# Designing a minibinder against L-rhamnose mutarotase

The target is a bacterial L-rhamnose mutarotase.

Target sequence: MKTKRYCYSCDLKDDPQLIAEYKEYHAEGNARPAITKSIKDAGIVDMQIFLTGNRMFMIMEVDETFDAQRKAEMDANNPDVQEWEQLMWKYQQSLPWAKNGEKWIELERIFKL

Starting binder: SESKEELKRLIKEAIEKYLDENPYVLLAELNKLKKRFPKHKDIAEKAIKEAKKVAVKKPSYNV

Predicted complex (target, then binder):
Amino acid sequence: MKTKRYCYSCDLKDDPQLIAEYKEYHAEGNARPAITKSIKDAGIVDMQIFLTGNRMFMIMEVDETFDAQRKAEMDANNPDVQEWEQLMWKYQQSLPWAKNGEKWIELERIFKL
Amino acid sequence: SESKEELKRLIKEAIEKYLDENPYVLLAELNKLKKRFPKHKDIAEKAIKEAKKVAVKKPSYNV
Repeated sequence: MKTKRYCYSCDLKDDPQLIAEYKEYHAEGNARPAITKSIKDAGIVDMQIFLTGNRMFMIMEVDETFDAQRKAEMDANNPDVQEWEQLMWKYQQSLPWAKNGEKWIELERIFKL
Repeated sequence: SESKEELKRLIKEAIEKYLDENPYVLLAELNKLKKRFPKHKDIAEKAIKEAKKVAVKKPSYNV
């Protein structure tokens, strides 16, 4: 299967308790089935999040069916996604240089071997 | 209160607070207002329809 990789960054609010809660929601076995389904239905075949301090890095791999606009339309009509977004907004914050509505910002690749 | 005018005020406040920052949070708030004001759900549904037009321009990664 041919996949494409995208890399993003987003911050958490710099509060140890909020960071710990966010990590718990994403711990193995704690995923909400409706959220996992929404991700997979969009053509996202793998997703990993890394954290250092309050700064996150996400690697997202997608198959050929993935389209960002199609995912946005699916999410806009999915109450489970909307409730999850509201919950996550308690923990997340925009990067200092983010513009209006930017939360997960795509990273620029500045080196490849 | 279930008044029509209170619902309109709360919708305006939600739009001002969330539309530019995160339209999916706005949708979640508007759906809560629709449930809280069932006699005036048509007003909330109109706002939801307009908020969806903004949300579809911004993908969410659901994490």

All structures and binding outcomes here are computed predictions, and none has been checked by experiment.

## Step 1

The binder receives N to I at position 22 and Y to E at position 61. Its N22 hydrogen-bonds to target E85, while Y61 nestles against target Y8, M58, M60 and W104.

The pair is predicted to be strongly deleterious, so the starting design remains the reference. No reliable binding pose emerges. Burying a carboxylate among aromatics and methionines is a plausible cause, though the replacement at 22 may contribute.

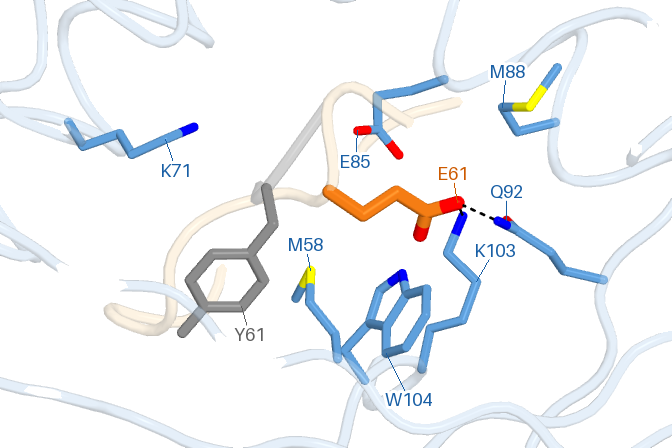
Y to E at binder position 61 near target M58, K71 and W104, with the old side chain gray, the new one orange and target residues blue. These views use one predicted model apiece and draw its polar contacts as dashes; the text goes by what most predictions agree on, which may be fewer bonds.

## Step 2

The replacement is V to L at position 56, in the binder's third helix. The valine rests against target E73 and has a backbone hydrogen bond with target Q69.

This variant ranks lower and is dropped. Its placement on the target is uncertain, and the longer leucine may fit poorly against the target helix.

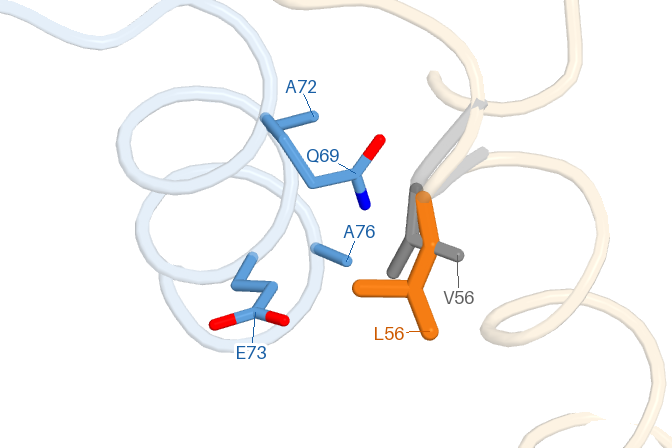
V to L at binder position 56, beside target Q69, A72 and E73.

## Step 3

This step combines V to D at position 25 with N to Y at position 62. In the second helix, V25 touches target E85, Q86 and W89. In the binder's tail, N62 hydrogen-bonds with target S38, K71 and W84 and lies against I39 and V81.

Binding is predicted to weaken sharply, and the reference stands. The complex cannot be modelled with confidence. Aspartate could be repelled by target E85, and tyrosine could be too large for the asparagine's site.

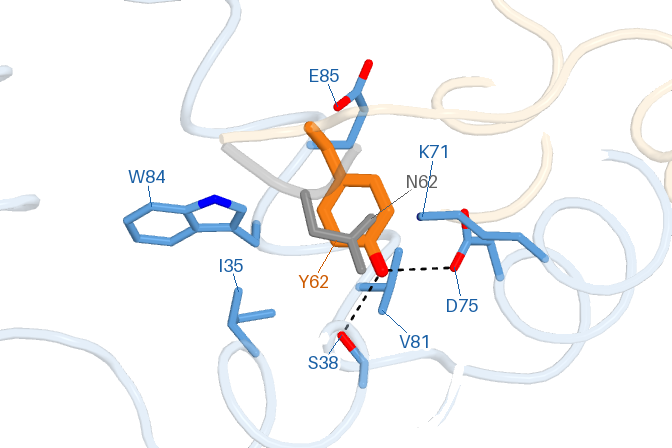
N to Y at binder position 62, among target S38, K71, V81 and W84.

## Step 4

Next come V to A at position 25 and S to R at position 60. V25 contacts target E85, Q86 and W89, and the tail residue S60 hydrogen-bonds with target E85 and K71.

The variant outperforms the reference in silico, and both replacements carry forward. R60 forms a salt bridge with target E85 and keeps the backbone bond with K71, while A25 touches only target Q86. The new charge pair is a likely benefit, although its effect is not separated from the alanine's.

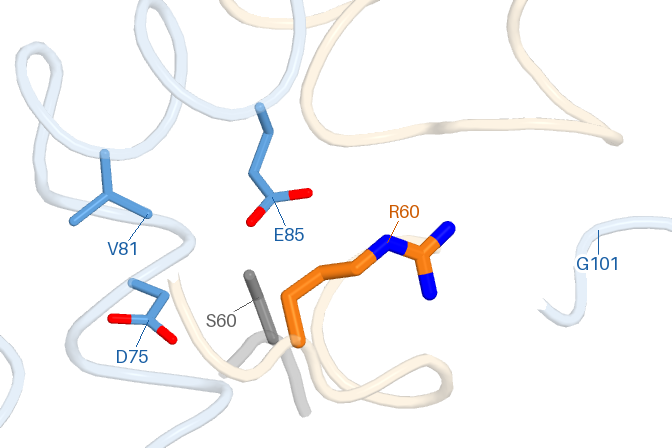
S to R at binder position 60, with target D75, E85 and G101.

## Step 5

The replacements are K to I at position 52, N to E at position 62 and V to I at position 63. K52, in the third helix, touches target A76 and hydrogen-bonds to N77. N62 bonds to target S38, K71 and D75, and the terminal V63 sits against target M47, I49 and W104.

Together they are expected to reduce affinity greatly, and none is kept. With no dependable pose, the cause stays open. A glutamate near target D75 is one suspect, and removing the lysine's hydrogen bond is another.

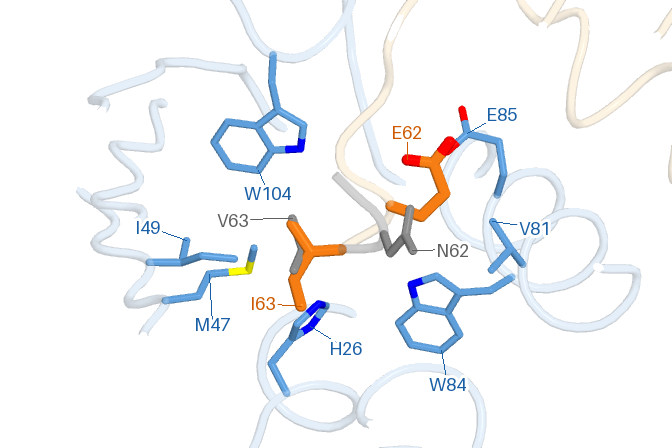
V to I at binder position 63 and N to E at position 62, near target M47, I49, W84 and W104.

## Step 6

Here the binder takes E to I at position 13 and Y to A at position 61. E13, in the first helix, has no persistent target contact, whereas Y61 meets target Y8, M58, M60 and W104.

The result ranks higher and becomes the reference. A61 retains only target M58 and W104, and I13 makes no lasting contact, so the contacts do not explain the gain. Isoleucine might help the binder's own fold enough to offset a smaller residue at 61.

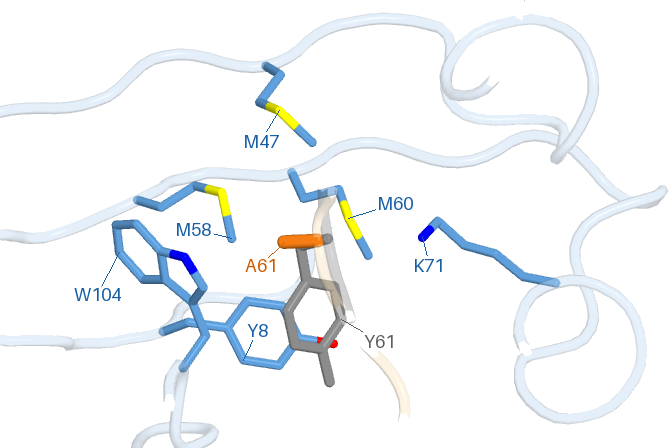
Y to A at binder position 61, facing target Y8, M58, M60 and W104.

## Step 7

A to G at position 25 is paired with A to L at position 61. The former alanine touches target Q86, and the latter target M58 and W104.

The combination is predicted to be roughly neutral, leaving the reference unchanged. L61 additionally reaches target Y8 and M60, but G25 only grazes the target, and the tail loses hydrogen bonds from R60 to target K71 and from N62 to target S38. Gains and losses may cancel.

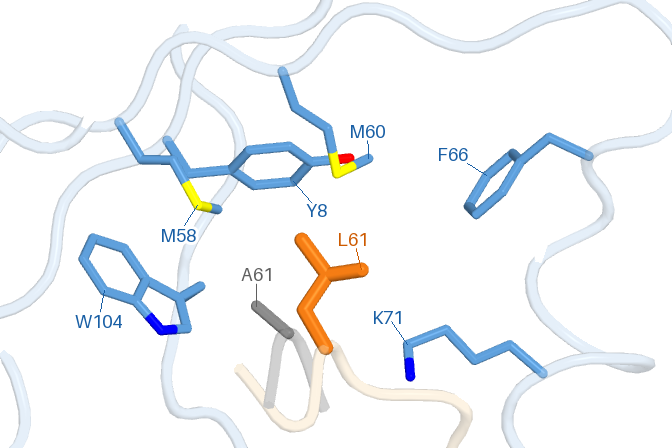
A to L at binder position 61, with target Y8, M58, M60 and W104.

## Step 8

The only replacement is L to F at position 27, where the second-helix leucine leans on target A76 and Q82.

Phenylalanine underperforms badly in silico and is discarded. No convincing docked arrangement is found, which suggests that a rigid ring is too bulky where these helices meet.

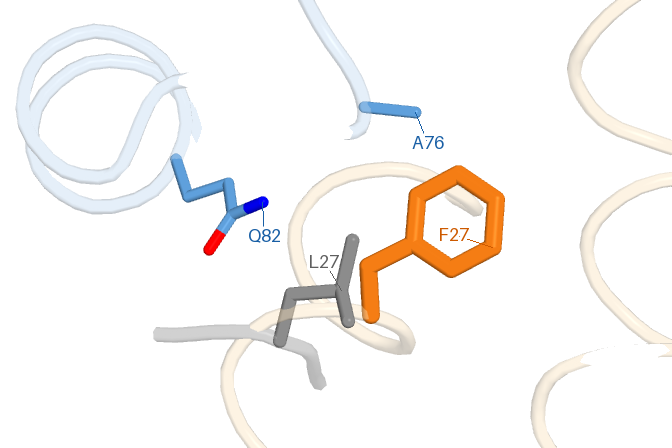
L to F at binder position 27, next to target A76 and Q82.

## Step 9

This step makes N to S at position 22 and R to S at position 60. N22, just before the second helix, bonds to the backbone of target E85 and touches W89. R60 forms a salt bridge with target E85 and hydrogen bonds with G101 and K71.

The variant ranks far lower, so N22 and R60 stay. S22 keeps only target W89. S60 still bonds with target E85 and K71, but the salt bridge and the G101 bond disappear. These polar losses probably matter, in keeping with step 4.

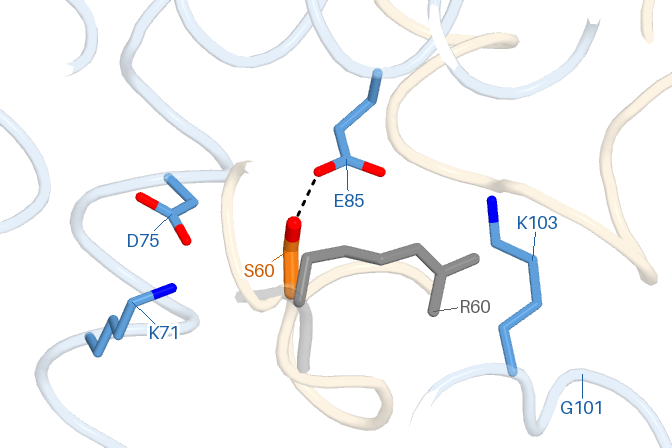
R to S at binder position 60, near target K71, E85 and G101.

## Step 10

L to P at position 27 accompanies R to K at position 60. L27 contacts target A76 and Q82, while R60 engages target E85, K71 and G101.

A large loss of affinity is expected, and the reference is retained. The variant has no trustworthy pose. Proline probably distorts the second helix, and lysine, despite its charge, may not reproduce arginine's hydrogen bonds.

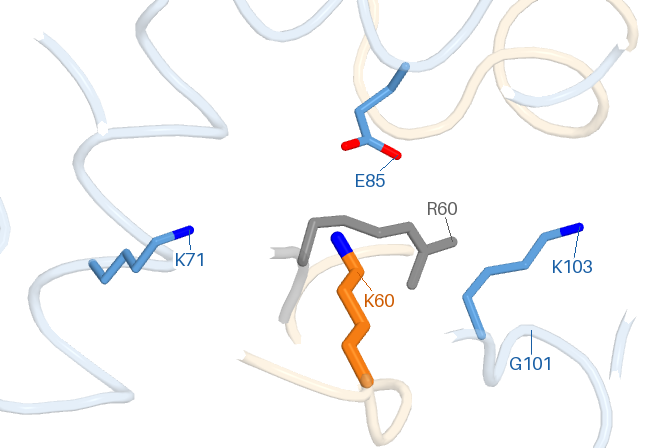
R to K at binder position 60, laid onto the earlier design's pose beside target K71, E85 and G101.

## Step 11

The binder receives K to R at position 32, A to V at position 44 and A to Y at position 61. K32, in the second helix, hydrogen-bonds to target Q86. A44, in the third, has no stable target contact, and A61 touches target M58 and W104.

The set is predicted to be beneficial and defines the new reference. R32 keeps its bond and adds a salt bridge with target E83, Y61 recovers target Y8 and M60, and V44 stays off the interface. Both the charge pair and the fuller hydrophobic packing plausibly help.

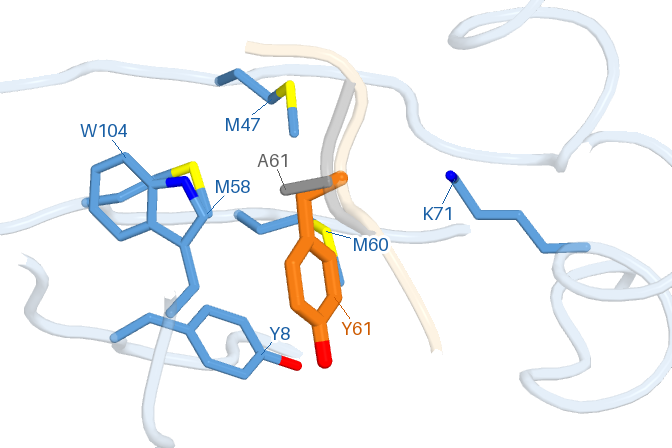
A to Y at binder position 61, among target Y8, M58, M60 and W104.

## Step 12

The replacements are N to T at position 31 and N to M at position 62. N31, in the second helix, hydrogen-bonds to target Q82, and N62 to target S38, K71 and D75.

They are predicted to weaken binding substantially and are not adopted. T31 scarcely reaches target Q82. M62 lies against target D75, V81 and E85 but lacks the asparagine's side-chain hydrogen bonds, and R32 loses its salt bridge. Nonpolar contact seems a poor substitute for this polar network.

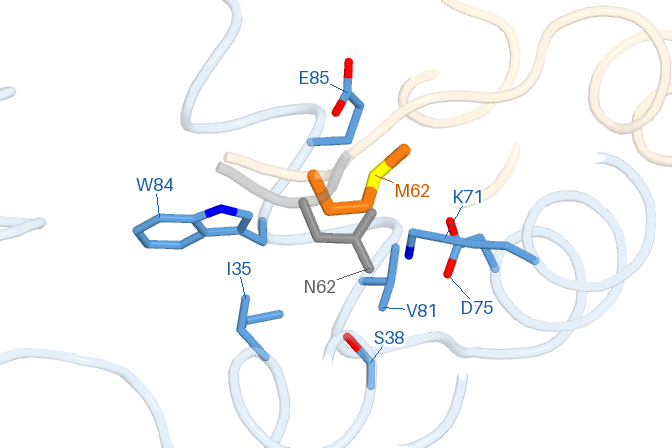
N to M at binder position 62, with target S38, K71, D75 and V81.

## Step 13

N to F at position 31 is combined with V to I at position 56. N31 bonds to target Q82, and V56 rests on target A72 and E73.

This design ranks far below the reference and is set aside. Its binding mode is unresolved. Phenylalanine cannot supply the hydrogen bond, and added bulk at 56 may be unwelcome, as in step 2.

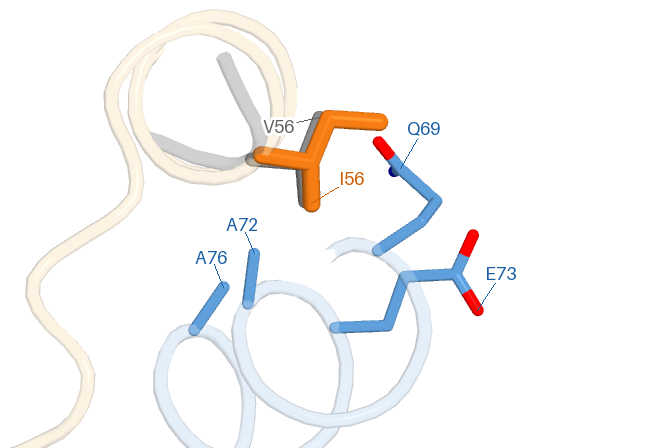
V to I at binder position 56, laid onto the earlier design's pose near target Q69, A72 and E73.

## Step 14

The replacement is A to L at position 14, a first-helix site without steady contact with the target.

Leucine is expected to enhance affinity and joins the reference. It gains no target contact, and binder Y18 even loses a hydrogen bond to target Q86, so the interface offers no explanation. Better packing within the binder's helical bundle is one possibility.

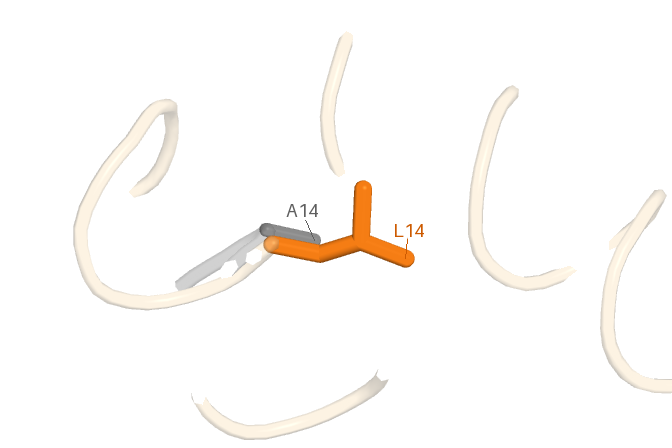
A to L at binder position 14, with no target residue close enough to be drawn.

## Step 15

This step pairs N to Y at position 31 with Y to V at position 61. N31 bonds to target Q82, and Y61 contacts target Y8, M58, M60 and W104.

The pair underperforms by a wide margin in silico, and the reference holds. No pose can be assigned reliably. Since position 61 has accommodated alanine and leucine, the ring at 31 is a reasonable suspect, though branched valine may also fit poorly.

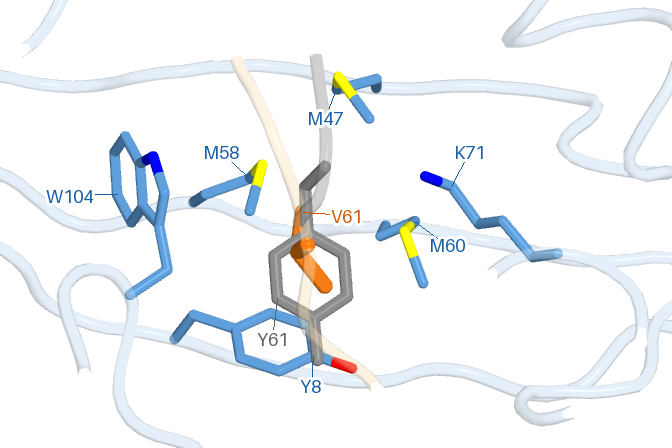
Y to V at binder position 61, facing target Y8, M58, M60 and W104.

## Step 16

The replacements are A to L at position 25, K to N at position 52 and V to L at position 63. A25 touches target Q86, K52 meets target A76 and N77, and V63 sits among target M47, I49, M58 and W104.

The combination is predicted to be highly deleterious and is rejected. L63 preserves the valine's contacts, but L25 only brushes target Q82, and N52 switches to target Q69 and E73. Binder N22 also loses target E85 and W89. The helices appear to shift while the tail's tip stays seated.

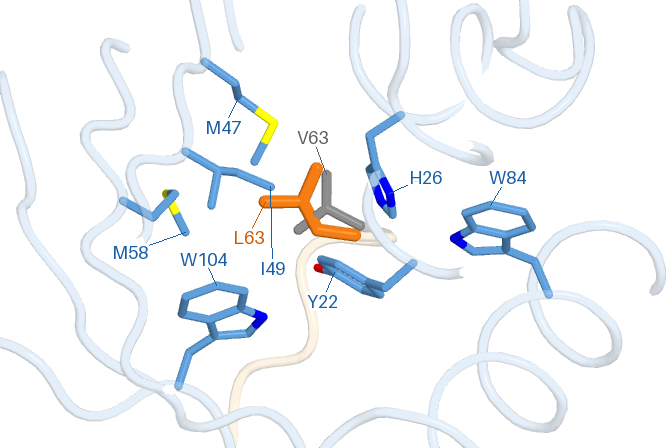
V to L at binder position 63, among target M47, I49, M58 and W104.

## The resulting design and what the target favors

The best design is the reference from step 14, which ranks far higher than the start and has a confidently predicted interface. It carries I13, L14, A25, R32, V44 and R60, with tyrosine restored at position 61.

Final binder: SESKEELKRLIKILIEKYLDENPYALLAELNRLKKRFPKHKDIVEKAIKEAKKVAVKKPRYNV

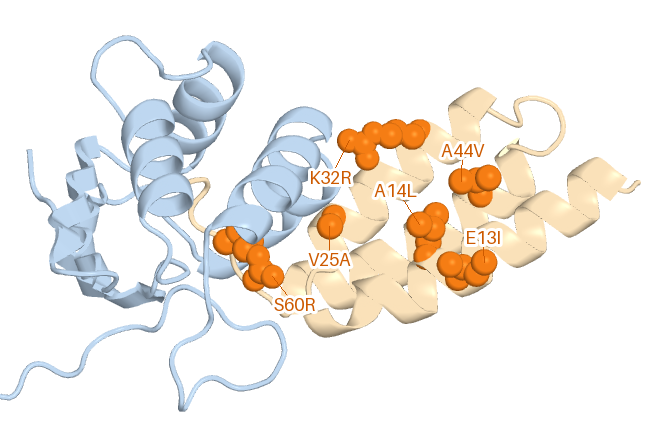
The whole final complex, with the target pale blue, the binder pale orange and side chains that differ from the start as orange spheres.

The predictions favor a binder tail that combines polar and hydrophobic anchors. Arginine at 60 pairs with target E85, and asparagine at 62 bonds to target S38, K71 and D75. Tyrosine at 61 and valine at 63 cover the hydrophobic site around target M58 and W104, although 61 also tolerates smaller nonpolar residues.

Along the binder's helices, the favored packing residues are modest in size: alanine at 25, leucine at 27 and valine at 56, alongside the untested Y24. Around them, binder N22, N31, R32 and K52 supply polar partners for target E85, Q82, E83 and N77, respectively. Leucine at 14 is predicted to help from outside the interface.

The predictions most directly disfavor phenylalanine at 27 and leucine at 56. Acidic residues at 25, 61 or 62, proline at 27, and replacements of N22, N31, K52 or N62 also look best avoided, though that evidence comes only from combined replacements.